# Side-chain replacements in a minibinder against an ASCH domain

The site on this ASCH domain-containing protein from Lactobacillales posed a problem of mixed chemistry. Acidic side chains lay among aromatic and aliphatic ones, along with loops of exposed backbone. A binder had to cover nonpolar surface without stranding polar groups away from water, and a 69-residue minibinder was the starting point. All structures and outcomes here came from computer prediction, with no experimental check.

Target sequence: MNQVEFYIKKFKNEHPEYTNKDIQAFAFGGGEAMASELARLVVMGEKCGTTSLYQLYKLENVEIPEVDDMSVVLDGRGNPTSIIKNTVVEVLKFKDITEHHARTEGEGDKTLDYWRNAHITFFTEAYKGRQDIKFDWESLVVFETFKVIYE

Starting binder: NEERLRWARENYPGARATFELKDGTVLKGVRLLSFDEETRRFTVKRKNEPPIEVAEDDIADVRPFPRYQ

Modelled complex:
Amino acid sequence: MNQVEFYIKKFKNEHPEYTNKDIQAFAFGGGEAMASELARLVVMGEKCGTTSLYQLYKLENVEIPEVDDMSVVLDGRGNPTSIIKNTVVEVLKFKDITEHHARTEGEGDKTLDYWRNAHITFFTEAYKGRQDIKFDWESLVVFETFKVIYE
Amino acid sequence: NEERLRWARENYPGARATFELKDGTVLKGVRLLSFDEETRRFTVKRKNEPPIEVAEDDIADVRPFPRYQ
Repeated sequence: MNQVEFYIKKFKNEHPEYTNKDIQAFAFGGGEAMASELARLVVMGEKCGTTSLYQLYKLENVEIPEVDDMSVVLDGRGNPTSIIKNTVVEVLKFKDITEHHARTEGEGDKTLDYWRNAHITFFTEAYKGRQDIKFDWESLVVFETFKVIYE
Repeated sequence: NEERLRWARENYPGARATFELKDGTVLKGVRLLSFDEETRRFTVKRKNEPPIEVAEDDIADVRPFPRYQ
């Protein structure tokens, strides 16, 4: 049993109402240092949202996230740091992300300008060379709002 | 690519990726369940299908599902 499986088991032992809940693990993108910093911001209560590209779910045959989905947040070295639970899921255009969304996501100086620049950089680099992915201001994103339920 | 294979070995359980196999097969959006160091085989799960094993030596490329910022 690896450390993430043990972490989930420990959580379920302490919270038996979730015994049958499917809980997945992920690290935030952008490399080891960024994944660790974003995981830290989640634990500190500063990061309460995340953004992904809507078209990727269809292209990769992955279901879009839903309210009440639960995940283990990993740091950049694969260590479990917390469990989060989705409270809101929105699908909207990249250009329609608001100052409130940027503050909820909680990265950098928490401004919309920072949010826009960070996500343009992230999506551009993540999908560089993908002819089947088009990213622009009209692109749909999935914005998940979540809370930490276990540390 | 050894770097991408190392990522795959390190990011289970539950991480998602697309595996491109040397024979041209594409396993889109699989969940990484485990990696066996002795056999050098991944166990992965596709949506609505039972888990399957994939030998590391059969893999041409791994693309992480970079869902989150």

Each trial was compared with the template, meaning the best design up to that point, which was initially the starting binder. All replacements were in the binder.

## Trial 1: p.Lys47Ser

Binder Lys47, in a loop, rested against target Glu63. With serine there, computed binding was essentially unchanged, and the template stayed. Ser47 hydrogen-bonded to the same glutamate, so a short polar group seemed an adequate substitute for the long cation.

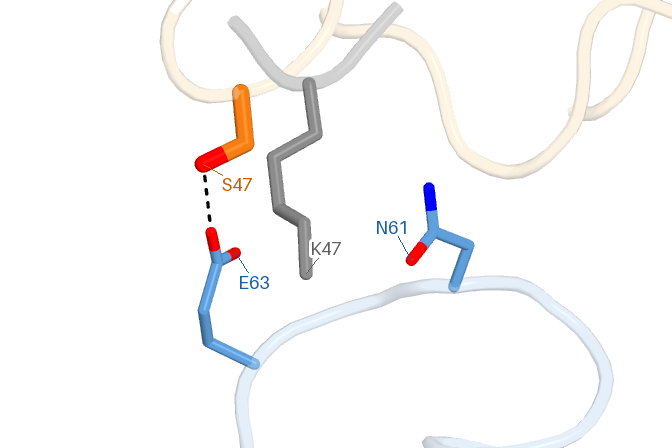
The p.Lys47Ser replacement beside target Asn61 and Glu63, with the old side chain gray, the new one orange and target residues blue. Only one of the repeated predictions is pictured each time, with dashes for its possible hydrogen bonds; some don't hold up in repeat predictions, and the text doesn't count them.

## Trial 2: p.Phe65Arg

Phe65, in the binder's C-terminal loop, lay against target Leu56, Tyr57, Glu60 and Val62. Computed binding went down with arginine, which was discarded. The variant could not be placed reliably on the target. Despite the nearby glutamate, this patch was mostly hydrophobic and probably suited a phenyl ring better than a charge that is costly to desolvate.

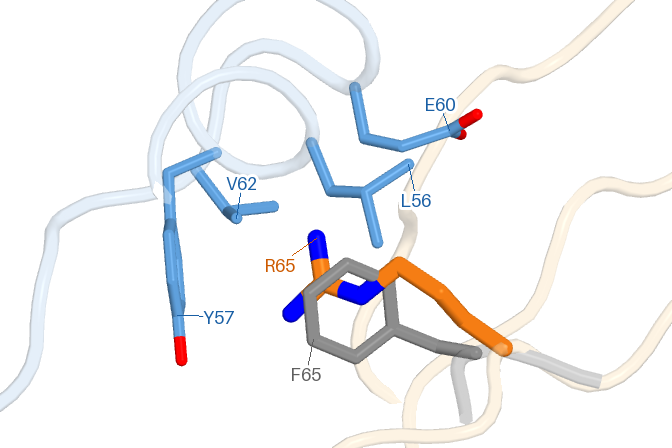
The p.Phe65Arg replacement with target Leu56, Tyr57, Glu60 and Val62.

## Trial 3: p.Gly14Leu

Gly14, on the binder's first strand, only grazed target Gln24 and Ala25. Leucine left computed binding about level and was not kept. It made the same marginal contacts, apparently finding no pocket to fill. Elsewhere, binder Tyr12 and Pro13 gained contacts near the target's N-terminus, while binder Gly29 and Arg63 lost their bonds to target Glu60.

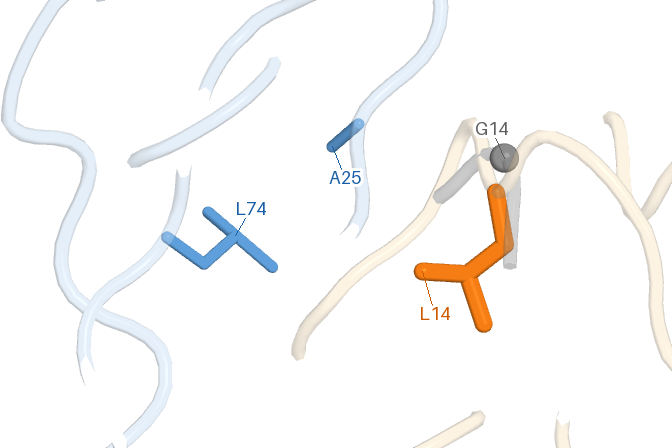
The p.Gly14Leu replacement near target Ala25 and Leu74.

## Trial 4: p.Arg63Glu

Arg63, on the binder's sixth strand, formed a salt bridge with target Glu60 but also sat near the like charge of target Arg130. Reversing the charge made no real difference to computed binding, so arginine remained. The new glutamate found no lasting partner. Attraction and repulsion may have roughly cancelled for arginine, leaving little to lose.

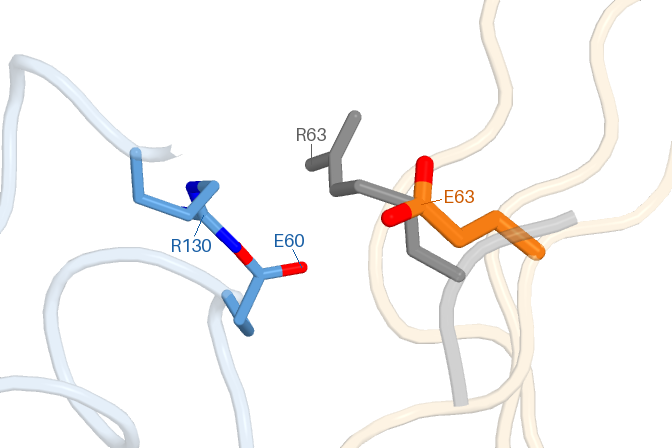
The p.Arg63Glu replacement with target Glu60 and Arg130.

## Trial 5: p.Lys47Arg

This replacement offered a different cation where binder Lys47 touched target Glu63. Computed binding held steady, as did the template. Arg47 leaned on Glu63 much as lysine had, suggesting that the guanidinium group added nothing useful.

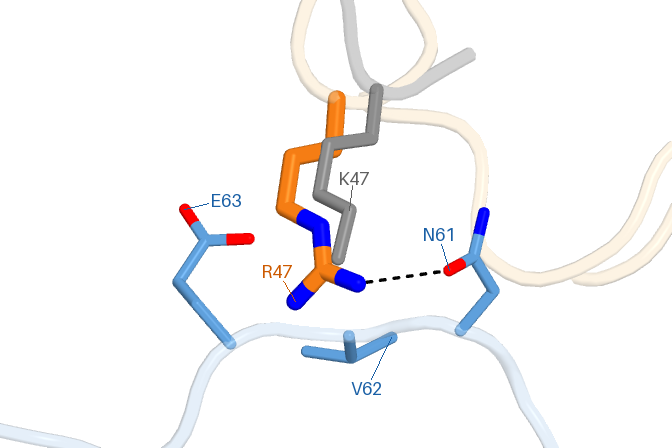
The p.Lys47Arg replacement near target Asn61, Val62 and Glu63.

## Trial 6: p.Gly29Gln and p.Lys47Arg

Binder Gly29, in a loop, shared a backbone hydrogen bond with target Glu60, while binder Lys47 contacted target Glu63. Together the replacements lowered computed binding and were dropped. No dependable binding geometry emerged. Since Arg47 alone had been neutral, Gln29 was the likelier cause. Glycine permits close approaches and backbone angles that glutamine may not have managed.

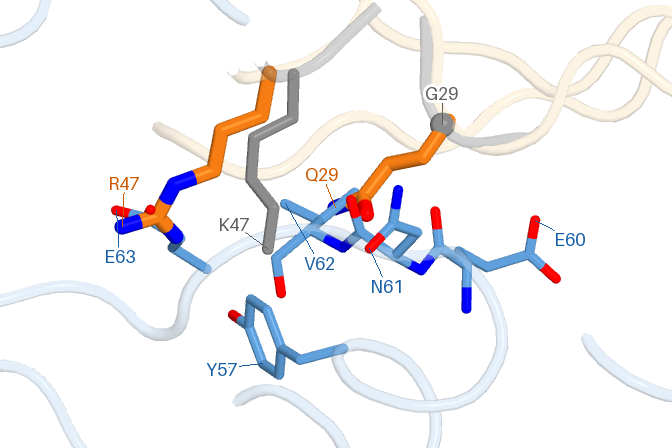
The p.Gly29Gln and p.Lys47Arg variant overlaid on the template's pose, with target Tyr57, Glu60, Asn61, Val62 and Glu63.

## Trial 7: p.Tyr12Gln

Binder Tyr12, another loop residue, made only glancing contact with target Asn2. Computed binding hardly moved with glutamine, and the template was retained. Gln12 was equally peripheral, which suggested that the ring had contributed little. Elsewhere, binder Lys47 formed a salt bridge with target Glu63.

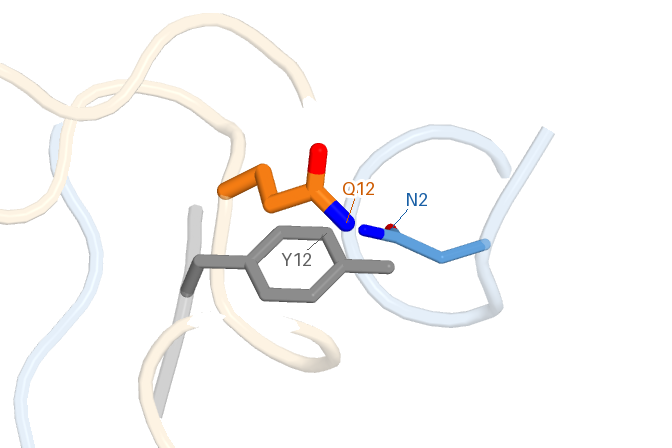
The p.Tyr12Gln replacement beside target Asn2.

## Trial 8: p.Lys47Leu and p.Phe65Trp

Binder Lys47 adjoined target Glu63, and binder Phe65 covered target Leu56, Tyr57, Glu60 and Val62. Down went computed binding, and neither replacement was adopted. The prediction gave no trustworthy arrangement to inspect. Position 47 had been tolerant, so suspicion fell on Trp65, although it was not tested alone. An indole may have been too large for the patch.

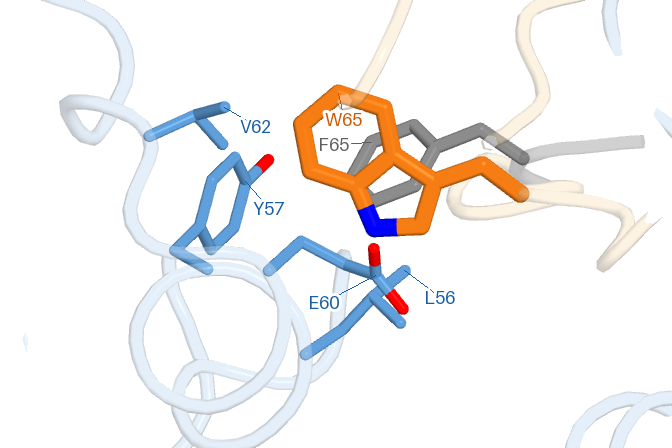
The p.Phe65Trp replacement with target Leu56, Tyr57, Glu60 and Val62.

## Trial 9: p.Tyr68Leu

Tyr68, near the binder's C-terminus, touched target Phe26, Phe28, Thr50 and Glu144, and shared a backbone hydrogen bond with target Gly29. With leucine, computed binding stayed about where it was, so the template stood. Leu68 kept the backbone bond and met target Ser52 in place of the ring's partners. The main chain therefore appeared to matter more than the aromatic contacts.

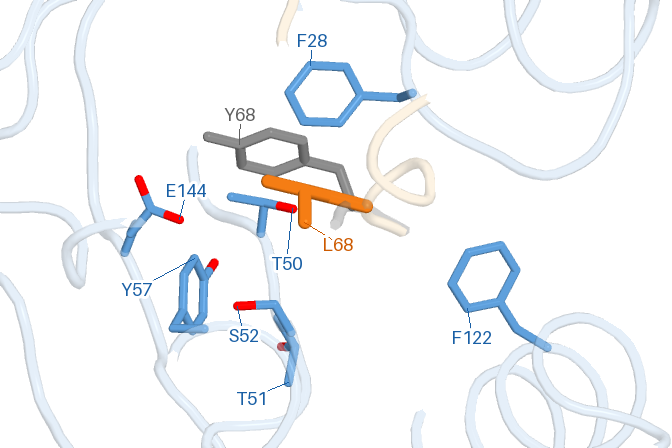
The p.Tyr68Leu replacement among target Phe28, Thr50, Thr51, Ser52, Tyr57, Phe122 and Glu144.

## Trial 10: p.Arg67Ile

In the same binder loop, Arg67 lay along target Tyr57 and formed a salt bridge with target Glu144. Isoleucine brought no appreciable change in computed binding and was set aside. Ile67 contacted target Phe122, and binder Pro66 picked up target Tyr57 while losing its backbone hydrogen bond to target Tyr127. New nonpolar contacts plausibly offset the lost polar ones.

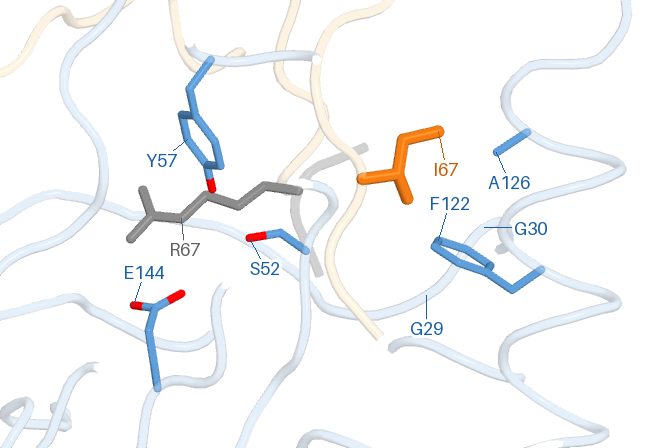
The p.Arg67Ile replacement with target residues including Tyr57, Phe122 and Glu144.

## Trial 11: p.Arg63Asn

Here a neutral amide replaced binder Arg63, the cation between target Glu60 and Arg130. Computed binding was much the same, and the template did not change. Asn63 had no persistent contact with the target. With positive, negative and neutral residues all comparable, the salt bridge looked dispensable.

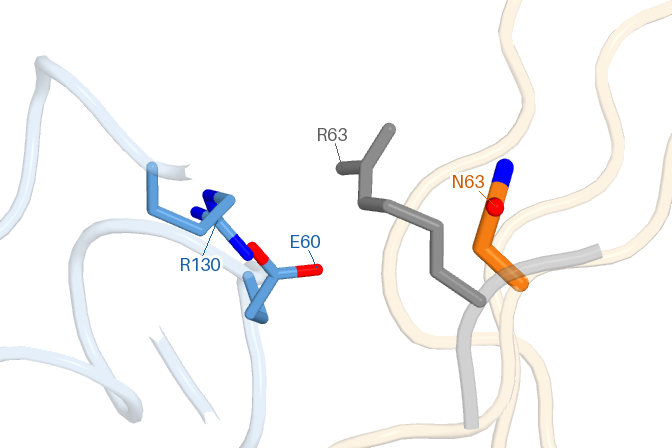
The p.Arg63Asn replacement with target Glu60 and Arg130.

## Trial 12: p.Lys47Leu and p.Gln69Trp

Binder Lys47 sat against target Glu63. The binder's terminal Gln69 touched target Phe122 and hydrogen-bonded through its backbone to target Lys47, Thr50 and Thr51. The pair left computed binding roughly flat and was not carried forward.

Leu47 merely brushed target Asn61 and Glu63. Trp69 kept the bond to target Thr50, hydrogen-bonded to target Glu107 and reached target Ala118, His119 and Phe122. The lost backbone bonds may have cancelled the extra packing. This tolerance of Leu47 also strengthened the case against Trp65 in trial 8.

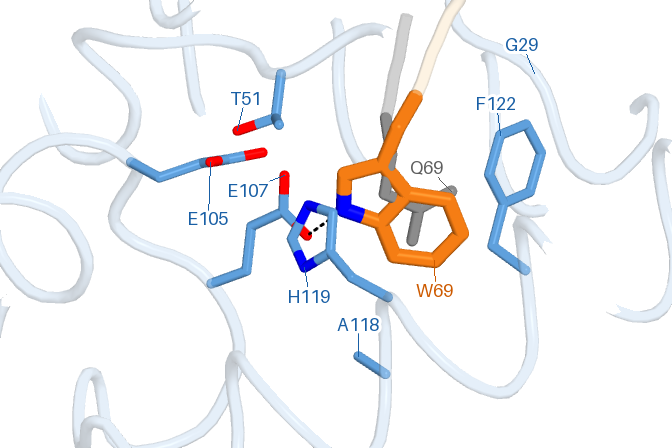
The p.Gln69Trp replacement with target residues including Glu107, Ala118, His119 and Phe122.

## Trial 13: p.Tyr12Phe

This replacement removed the hydroxyl from binder Tyr12, which skimmed target Asn2. No meaningful shift in computed binding followed, and tyrosine stayed. Phe12 settled against target Asn2 and Glu5, with a backbone hydrogen bond to the former, while binder Pro66 and Tyr68 lost their backbone bonds to the target. As with glutamine, side-chain identity seemed unimportant at this edge.

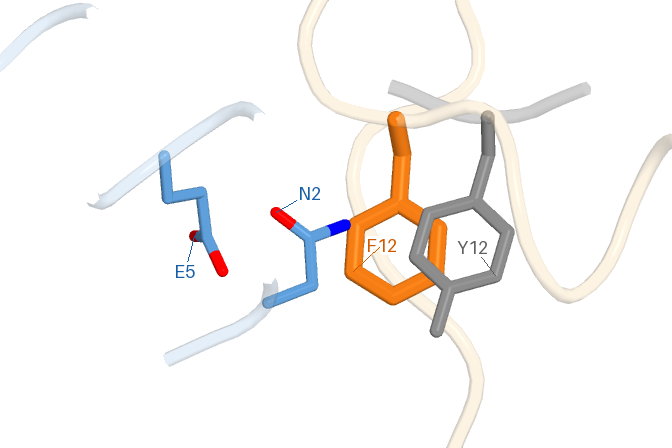
The p.Tyr12Phe replacement beside target Asn2 and Glu5.

## Trial 14: p.Arg16Tyr

Arg16, on the binder's first strand, rested on target Val62. Tyrosine raised computed binding, and this variant became the template. Tyr16 contacted the same valine, and a neutral ring may have made a better nonpolar neighbor than a flexible cation. The contacts did not settle the matter, because binder Tyr12's gains at target Asn2 and Glu5 had also appeared in neutral trials.

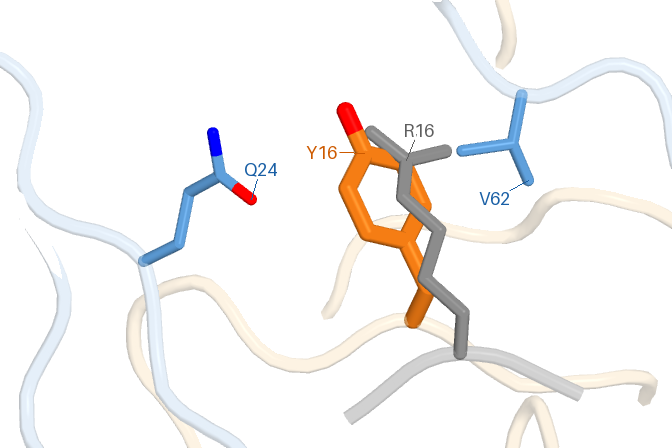
The p.Arg16Tyr replacement with target Gln24 and Val62.

## Trial 15: p.Tyr68Gly and p.Gln69Ile

In the new template, binder Tyr68 contacted target Phe26, Phe28, Thr50, Ser52 and Glu144, with hydrogen bonds to Glu144 and the backbone of target Gly29. Binder Gln69 hydrogen-bonded to target Glu107 and touched target His119 and Phe122. Computed binding went up, and both replacements entered the template.

Gly68 preserved the backbone bond. Ile69 nestled among target Gly29, Leu38, Ala118, His119 and Phe122, its backbone bonding to target Thr50, while binder Arg67 took over contact with target Phe26 and Phe28. Removing the ring may have let the tail seat a branched hydrocarbon in a largely nonpolar pocket, but neither replacement was tested separately.

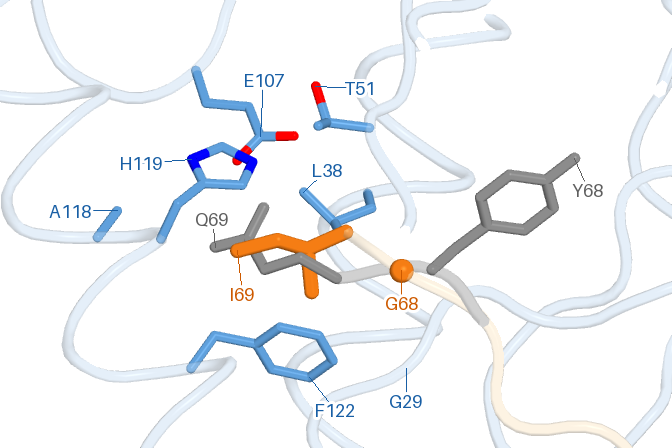
The p.Tyr68Gly and p.Gln69Ile replacements with target residues including Gly29, Leu38, Ala118, His119 and Phe122.

## Trial 16: p.Gly68Leu

Binder Gly68 met the target through its backbone hydrogen bond to target Gly29. Leucine sent computed binding down, so glycine was kept. Leu68 lost that bond, bonded to target Thr50 instead and contacted target Ser52, Phe122 and Phe123. Binder Ile69 also left target Gly29. Leucine had matched tyrosine beside Gln69 in trial 9, so the likely problem was bulk disturbing the arrangement that Gly68 and Ile69 had adopted together.

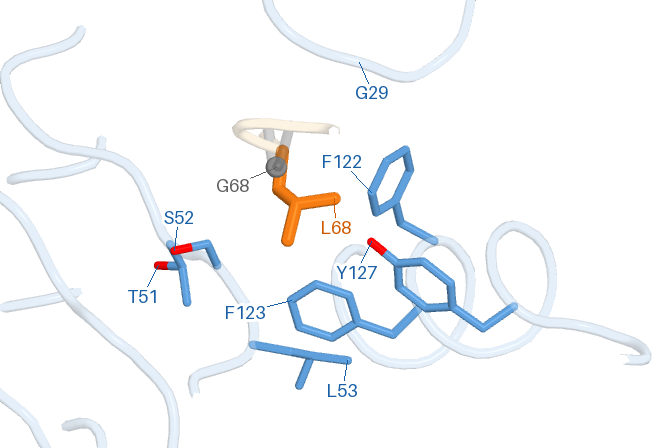
The p.Gly68Leu replacement with target residues including Gly29, Ser52, Phe122 and Phe123.

## Trial 17: p.Arg31Gly

Arg31, on the binder's third strand, formed a salt bridge with target Asp22. With glycine, computed binding rose sharply, and the variant became the template.

Gly31 had no stable target contact, but the binder shifted position. Binder Pro13 reached target Leu74 and Gly78, and binder Gly14 made a backbone hydrogen bond with target Ala27. Binder Tyr16 left target Val62. The arginine may have held the binder in a less favorable orientation, though the contacts could not establish that.

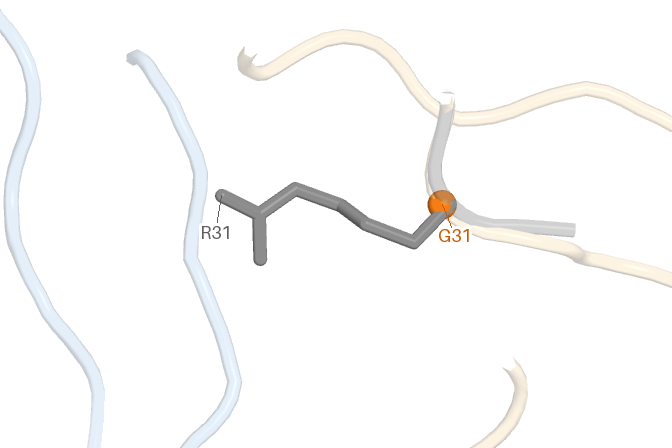
The p.Arg31Gly replacement, with the earlier binder overlaid on the new pose and no target residue close enough to draw.

## The resulting design

The best design carried p.Arg16Tyr, p.Arg31Gly, p.Tyr68Gly and p.Gln69Ile. Its computed binding was far above that of the starting binder, and its interface was predicted with confidence.

Final binder: NEERLRWARENYPGAYATFELKDGTVLKGVGLLSFDEETRRFTVKRKNEPPIEVAEDDIADVRPFPRGI

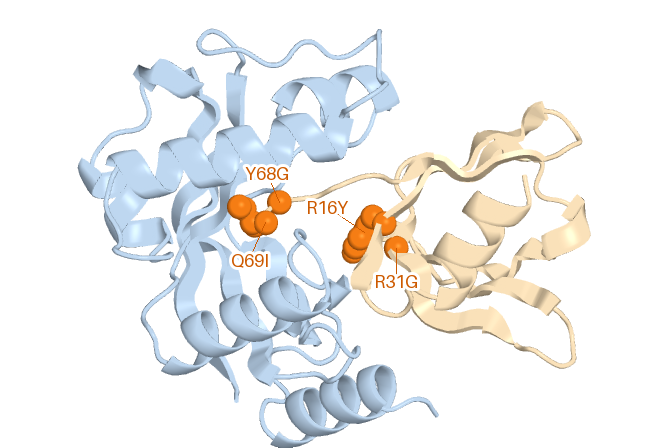
The whole final complex, with the target pale blue, the binder pale orange and side chains differing from the start as orange spheres.

## What the predictions favored at this site

The binder's tail carried much of the modelled interface. The predictions favored a phenyl ring at position 65 over target Leu56, Tyr57 and Val62, with binder Pro66 against target Leu56, Ala126 and Tyr127. They also favored glycine at 68, bonded to the backbone of target Gly29, paired with a branched nonpolar residue at 69 between target Leu38 and Phe122.

A second region centered on binder Pro13, Gly14 and Tyr16, which in the final pose lay on target Phe26 and hydrogen-bonded to target Gln24 and Ala25. Glycine was preferred to arginine at binder position 31, and target Asp22 ended up paired with binder Lys45 instead. Binder positions 12, 47 and 63 accepted varied chemistry, at least in the starting pose.

The predictions argued against arginine, and probably tryptophan, at binder position 65, against leucine at 68 beside Ile69, and probably against glutamine at 29. Overall, they favored well-fitted side chains and backbone hydrogen bonds over keeping every salt bridge.